# Mutating a nanobody against a bacterial HIT domain-containing protein

The target was a bacterial HIT domain-containing protein: MGSVFYEKEKIAENEYSFAVYDKYPVTEGHTLVVPKQEIADLFALSLEEYLACFKLVKQVRKILIDVYQPQGFNIGVNNSPVAGQTIPHAHIHIIPRYEGDVENPRGGIRNIIPGKGDY

The starting binder was this nanobody, numbered sequentially along its chain: QVQLQESGGGLVQAGGSLRLSCVASGRISDFDPMVWFRQAPGKERKFVAAIKGVRINYAESVKGRFTISRDNAKNTVHLQMNSLKPEDTAVYYCHSLDRVIYEAYWGKGTQVTVSS

Co-folded model of the target and the binder:
């Protein structure tokens, strides 16, 4: 049985990876890049698979700019349960950002630890 | 489920015009993006134009030559392609996102061939 990501319609793909919209989007256009191999640890991928994922991240970013015209992005990975990974299939989050979507965006990724985004 | 069906492709000489249509067979909201992509042989699928509500965006390579429009009464999006060039030769795909279920939809594509 495969992960839930295989059931979603792809918005892009290459030889080793595919992209799907996130079912629980943080912002409009929130997308996941997923390796075709079902493996939990992104860094257990071969170099070829790893590079294909990040090549697709670049492609998806372009698609999201063209369709949604965001002003920025947060891109990241929850790699292992201690970092909040709940599905044991590696996936890279691409989260489009829009002016005014939060009151103060300072801190960015630092905000994953509450209070640590104050800089 | 939403199904998308493209039509209007064909063979045309450079400088000519074609009008593509994409008919949706299910409910598509004016707030759902409707997007045209194209794919030339051996190349990646590339953005052409999008319409979402009143917002319209074009790829730089087609700006001024192509016009996207939406007919909500017929559940259809059009792509008017003028001043066609051989480099516009591709399969043209219609694409949308259902914002309620966060699911992407693609048509099967329509071939456009521009001869010199």

Nothing was measured in the laboratory; all structures and effects on binding were computed.

## The contact with target Asp66 and Gln69

For the binder in complex with the target, the p.Asn57Asp variant was predicted to reduce affinity sharply. In the parent, the best design so far, Asn57 of CDR2 hydrogen-bonded to the backbone of target Asp66 and to target Gln69, against which it also rested. The variant could not be placed reliably on the target. Aspartate has nearly the shape of asparagine but lacks its side-chain hydrogen-bond donor, and its charge may also have been repelled by Asp66.

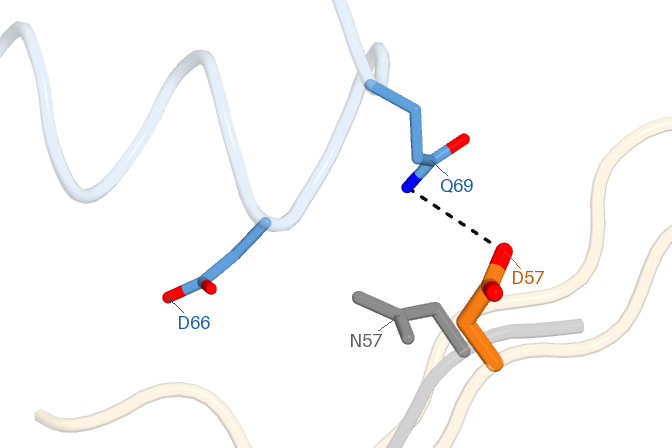
The p.Asn57Asp mutation, with the old side chain in gray, the new one in orange, and target Asp66 and Gln69 in blue. Dashes in these pictures mark polar contacts in a single prediction; the text counts only contacts that most of the models share.

## CDR3 beside target Lys23 and Pro25

With p.Tyr102Lys, the predicted hold of the binder on the target loosened. Like the tyrosine, the lysine made a backbone hydrogen bond to target Lys8 and lay against target Lys23 and Pro25. However, binder Glu103 lost its hydrogen bond to the backbone of target Glu9, and binder Ala104 lost its packing against that residue. A positive charge near the target's lysines may have unsettled this stretch of CDR3.

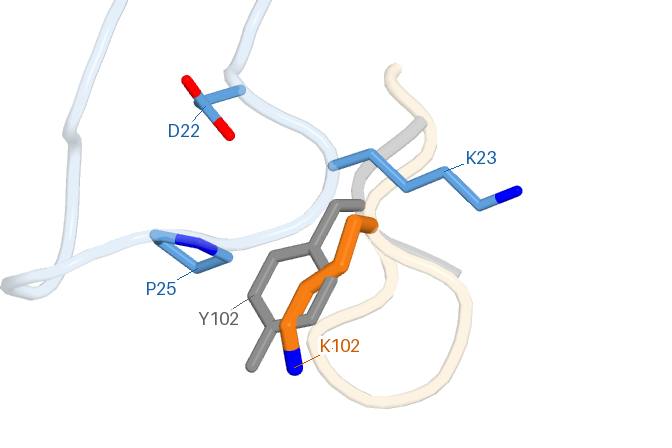
The p.Tyr102Lys mutation beside target Asp22, Lys23 and Pro25.

## Small side chains on the binding face

Owing to p.Val35Leu, the modelled complex weakened greatly. Val35 of CDR1 had made a hydrophobic contact with Val67 in a target helix, whereas the variant had no dependable binding arrangement. Leucine is also hydrophobic but reaches farther, so the difficulty was probably one of size or shape.

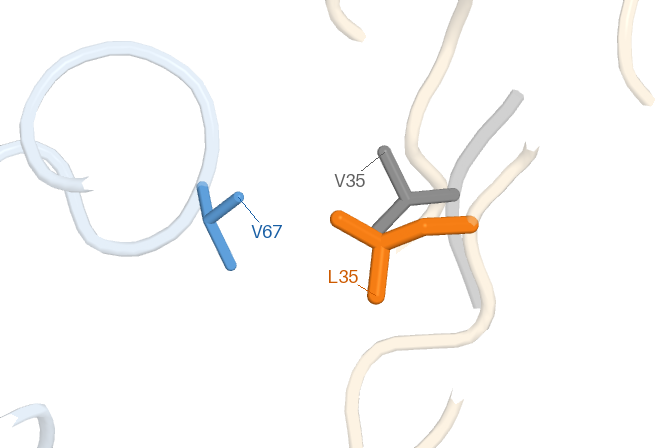
The p.Val35Leu mutation beside target Val67.

The predicted consequence of p.Ala104Met was much weaker binding. The methyl group of Ala104, in CDR3, had sat against target Glu9 and Tyr21. The variant's position on the target was too uncertain to assign contacts, but a long methionine plausibly lacked room in a space that suited alanine.

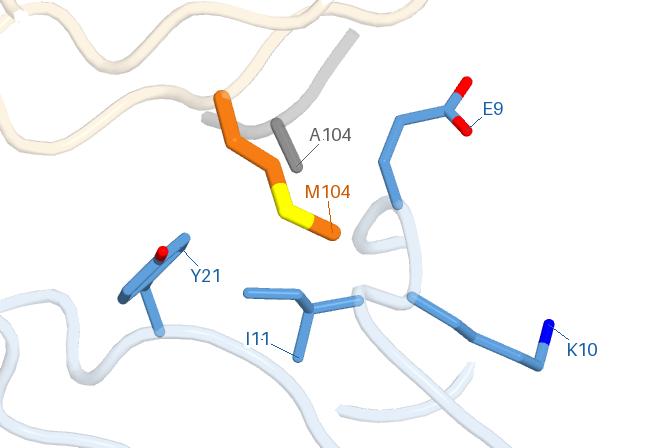
The p.Ala104Met mutation among target Glu9, Lys10, Ile11 and Tyr21.

When introduced into this binder, p.Ala50Pro severely impaired predicted binding. Ala50 of CDR2 had only grazed target Asp66, and no reliable complex emerged for the variant. With so little direct contact to lose, the cause may have lain within the nanobody, since proline restricts the backbone and removes its amide hydrogen.

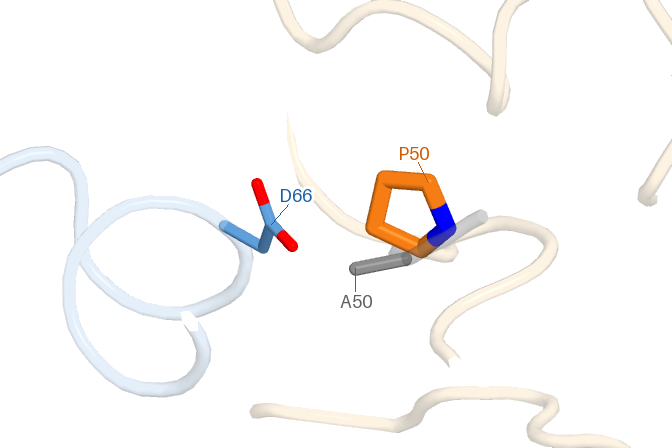
The p.Ala50Pro mutation near target Asp66.

## CDR3 at target Lys8, and the edge of CDR2

The p.Glu103Lys variant was computed to be an affinity-reducing change. Binder Glu103 had packed against target Lys8, formed a salt bridge with it, and hydrogen-bonded to the backbone of target Glu9. The variant's contacts could not be established, but reversing the charge presumably turned attraction to Lys8 into repulsion. The starting design remained the parent.

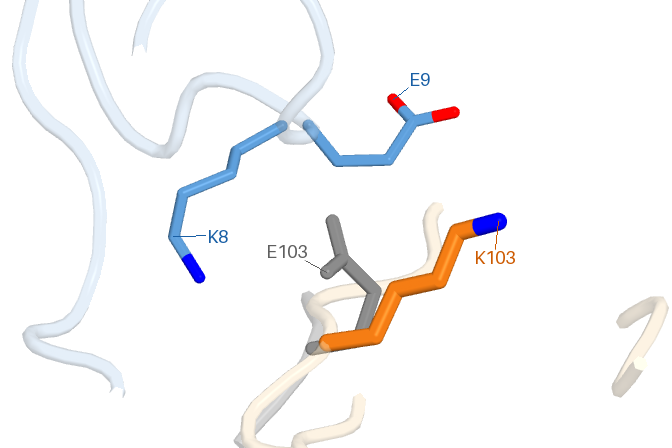
The p.Glu103Lys mutation beside target Lys8 and Glu9.

With p.Val54Gly/p.Tyr102Ser, the binder's predicted hold tightened, and this variant became the parent. Neither valine nor glycine at position 54 of CDR2 touched the target consistently. In CDR3, Ser102 kept the backbone hydrogen bond to target Lys8 and the packing against Lys23, gave up the contact with Pro25, and added a hydrogen bond to the backbone of target Asp22. A small hydroxyl side chain may have suited this target loop, but neither mutation was tried alone, so the gain could not be assigned to either.

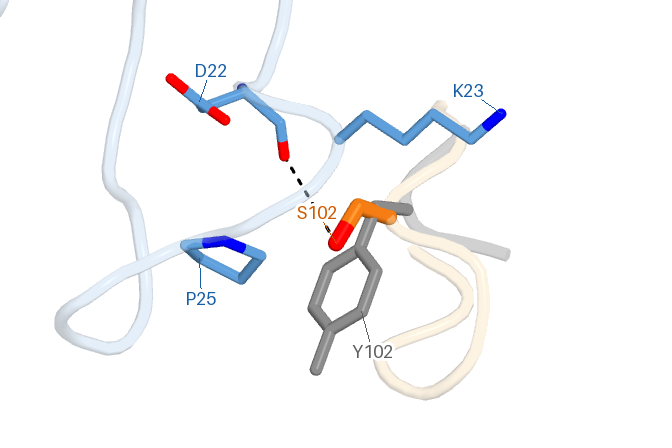
The p.Tyr102Ser mutation beside target Asp22, Lys23 and Pro25.

After p.Ile56Thr, the modelled complex stayed about as strong as before. Ile56 of CDR2 had no lasting contact with the target, and the smaller, more polar threonine merely brushed target Gln69. The position seemed too peripheral for this exchange to matter, and the mutation was not kept.

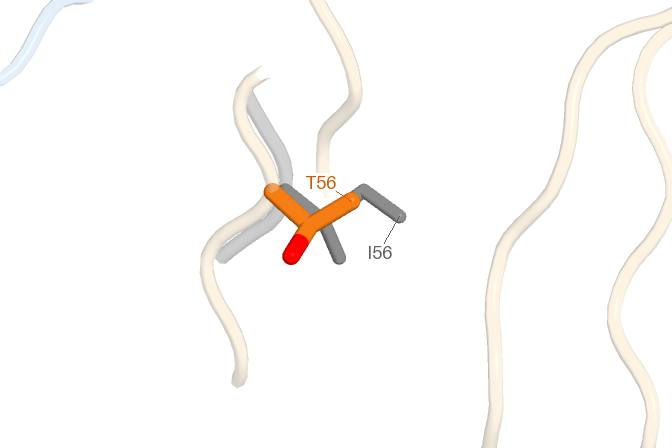
The p.Ile56Thr mutation, with no target residue close enough to be drawn.

The predicted consequence of p.Ser102Gln was essentially preserved binding. Glutamine retained the backbone hydrogen bond to target Lys8 and the contact with Lys23. It lost the hydrogen bond to target Asp22 but reached Pro25, so the changes may have offset each other. The site appeared to accept neutral polar side chains of different lengths, and the parent kept serine.

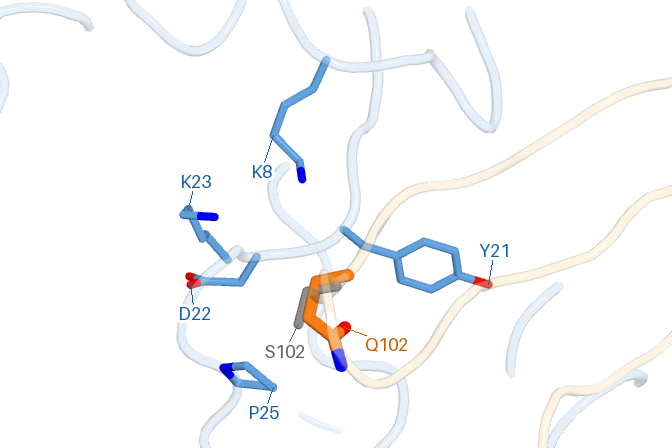
The p.Ser102Gln mutation among target Lys8, Tyr21, Asp22, Lys23 and Pro25.

## CDR1 outside the contact surface

When introduced into the parent, p.Ile28Thr improved predicted binding, and it was carried forward. Neither side chain at this CDR1 position engaged the target steadily. Elsewhere, binder Ser102 lost its hydrogen bond to the backbone of target Asp22, which suggested that this bond was dispensable. The contacts did not explain the improvement.

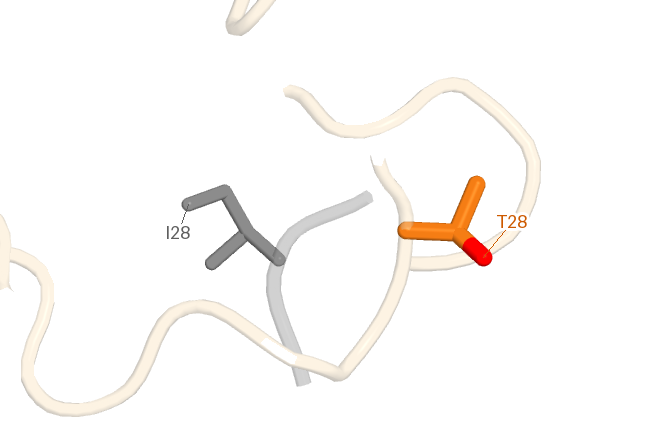
The p.Ile28Thr mutation, with no target residue near enough to appear.

## CDR2 facing target Gln69

In the parent carrying Thr28, p.Ile56Thr was predicted to be a roughly affinity-neutral change. As before, isoleucine made no persistent contact and threonine only skimmed target Gln69. The altered CDR1 had apparently not changed the tolerance of this position, and Ile56 stayed.

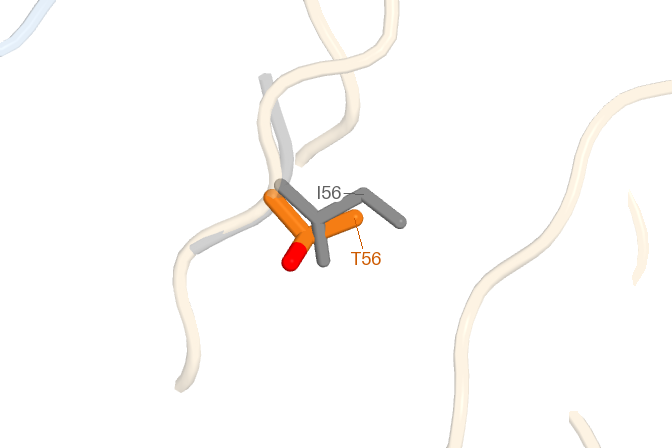
The p.Ile56Thr mutation, again with no target residue within drawing distance.

With p.Asn57Gly, the binder's computed hold on the target loosened drastically. In this parent, Asn57 hydrogen-bonded to the backbone of target Asp66 and rested against Gln69. Glycine, having no side chain, scarcely reached either, and binder Trp106 in the framework also lost its packing against target Ile11. Removing the amide, perhaps together with the added backbone flexibility, seemed to disturb the fit beyond CDR2.

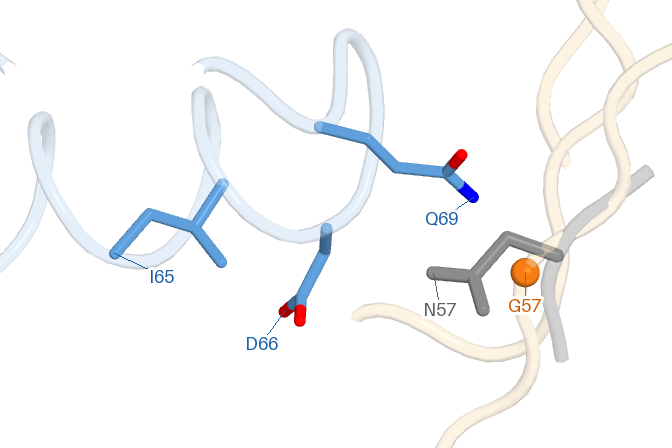
The p.Asn57Gly mutation beside target Ile65, Asp66 and Gln69.

Following p.Arg55Lys, the predicted strength of the complex remained much the same. Binder Arg55 had hydrogen-bonded to target Gln69 and the backbone of Tyr68 in the starting design, but it had no stable contact in this parent. Lysine kept the positive charge and touched Gln69 only lightly, so there was probably little to lose or gain. The parent was retained.

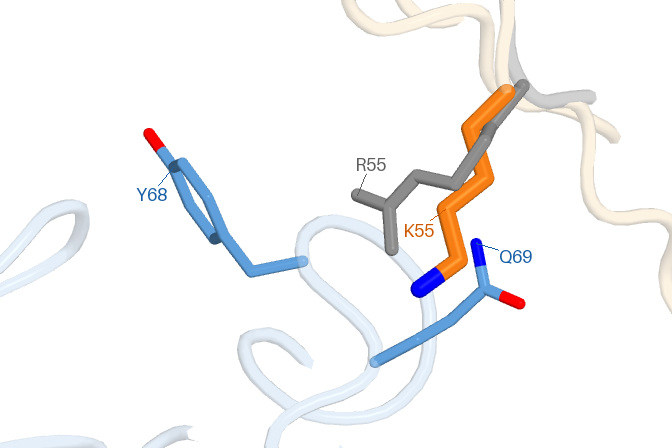
The p.Arg55Lys mutation near target Tyr68 and Gln69.

## CDR3 along target Tyr21 to Pro25

The predicted consequence of p.Leu97Val was strengthened binding, and the variant became the parent. Valine, like leucine, lay against Tyr21 in a target strand, while binder Lys52 of CDR2 gained packing against target Glu28. The shorter, beta-branched side chain may have let the surfaces settle closer while preserving the hydrophobic contact.

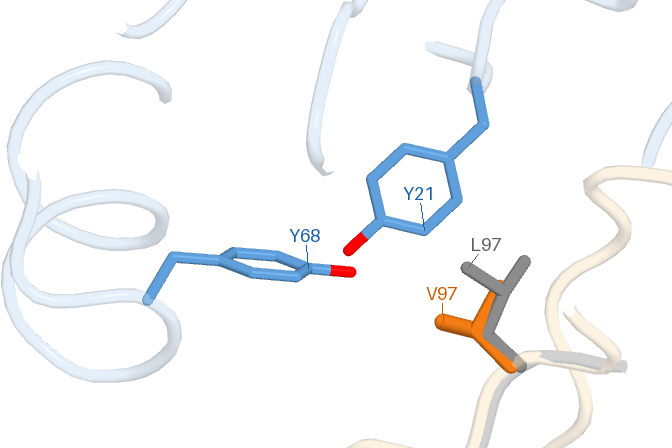
The p.Leu97Val mutation with target Tyr21 and Tyr68.

When introduced into this parent, p.Ser102Asp greatly impaired predicted binding. Serine had made the backbone hydrogen bond to target Lys8 and, by this stage, lay against Lys23 and Pro25; aspartate kept only the Pro25 contact. Binder Glu103 and Ala104 also lost their contacts with target Glu9, just as with lysine at position 102. Because this part of the target carried acidic Glu9 and Asp22 as well as lysines, a charge of either sign may have met an unfavorable neighbor.

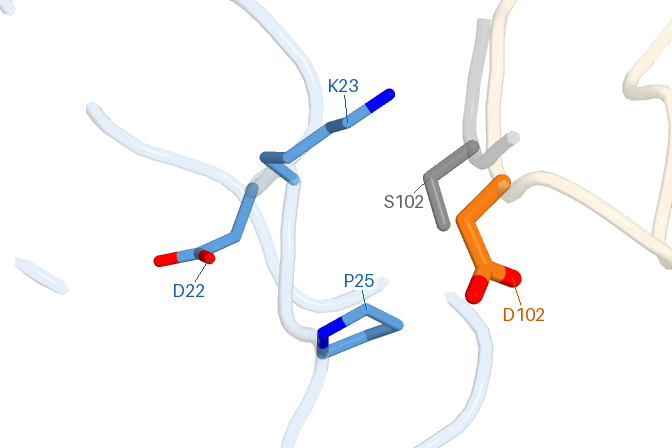
The p.Ser102Asp mutation beside target Asp22, Lys23 and Pro25.

## Polar contacts at target Gln69 and Glu28

For the modelled complex, p.Asn57Thr was an affinity-reducing change. Threonine formed a hydrogen bond to target Gln69, but lost asparagine's packing there and its hydrogen bond to the backbone of target Asp66. Taken with the aspartate and glycine variants, this suggested that binder position 57 needed a hydrogen-bond donor long enough to reach that backbone.

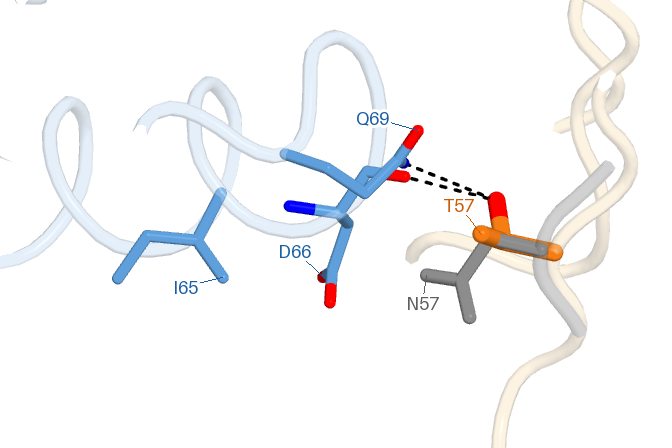
The p.Asn57Thr mutation beside target Ile65, Asp66 and Gln69.

With p.Arg99Ile, the predicted hold on the target was about unchanged. Arg99 of CDR3 had formed a salt bridge with target Glu28, which isoleucine hardly touched, and binder Lys52 also lost its packing against Glu28. The bridge may have contributed little, as often happens when water competes for charged groups. The parent kept arginine.

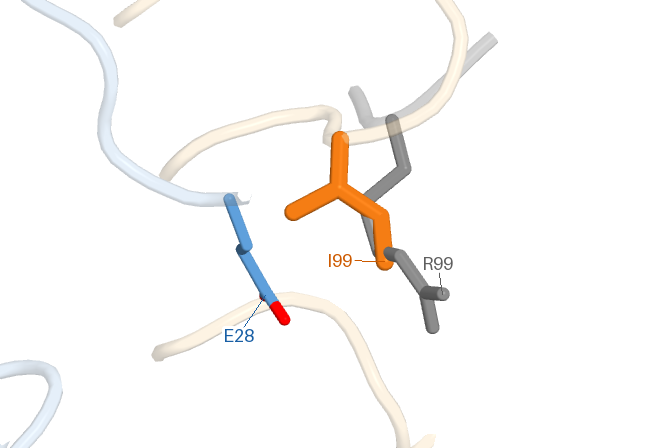
The p.Arg99Ile mutation near target Glu28.

After p.Arg55Lys was made in the parent carrying Val97, the complex was predicted to stay about as stable as before. Arginine again lacked a consistent partner, and lysine made only glancing contact with target Gln69. The mutation was not carried forward.

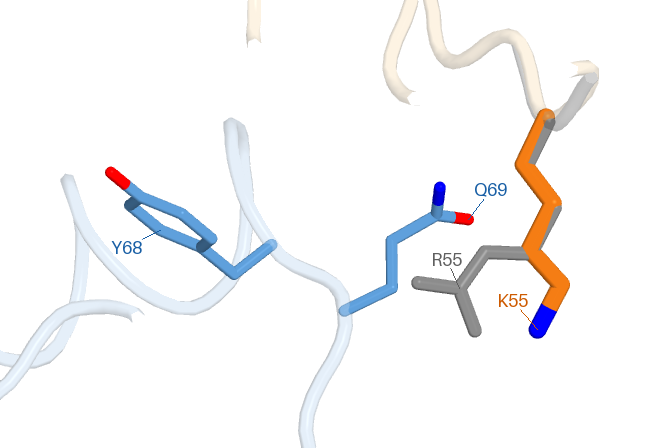
The p.Arg55Lys mutation shown with target Tyr68 and Gln69.

## The interface as a whole

The best design carried p.Ile28Thr/p.Val54Gly/p.Leu97Val/p.Tyr102Ser. Its interface was modelled with confidence, and it was predicted to bind far better than the starting nanobody.

Its sequence was: QVQLQESGGGLVQAGGSLRLSCVASGRTSDFDPMVWFRQAPGKERKFVAAIKGGRINYAESVKGRFTISRDNAKNTVHLQMNSLKPEDTAVYYCHSVDRVISEAYWGKGTQVTVSS

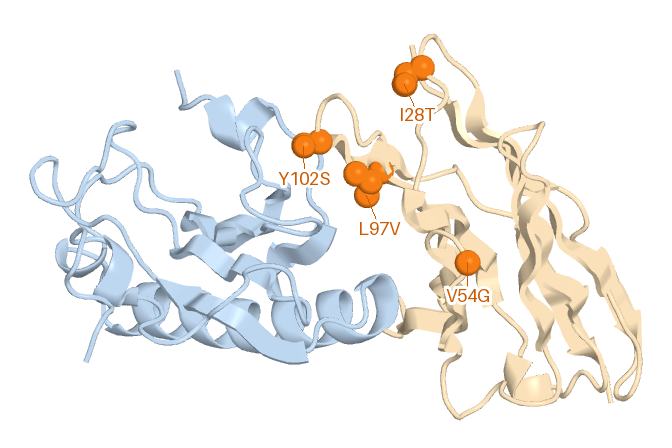
The final complex, with the target in pale blue, the binder in pale orange, and the side chains that differ from the start as orange spheres.

Against this target, the predictions favored compact side chains at the packing sites: binder Val35 against target Val67, Val97 against Tyr21, and Ala104 against Glu9 and Tyr21. The larger alternative fared worse at each. Binder Pro33 and Phe47 also covered the target helix at Asp66 to Tyr68, Lys52 paired with target Glu28, and Trp106 engaged target Glu9 and the Lys10 backbone, although these binder positions were never varied.

Among polar residues, the predictions favored binder Asn57 for its hydrogen bond to the target Asp66 backbone, an acidic Glu103 opposite target Lys8, and a neutral residue such as serine or glutamine at position 102. Away from the target, they favored binder Thr28 and, only as tested alongside Ser102, Gly54. Binder positions 55, 56 and 99 tolerated the replacements tried. The changes to avoid were added bulk at 35 or 104, proline at 50, loss of the amide at 57, either charge at 102, and a positive charge at 103.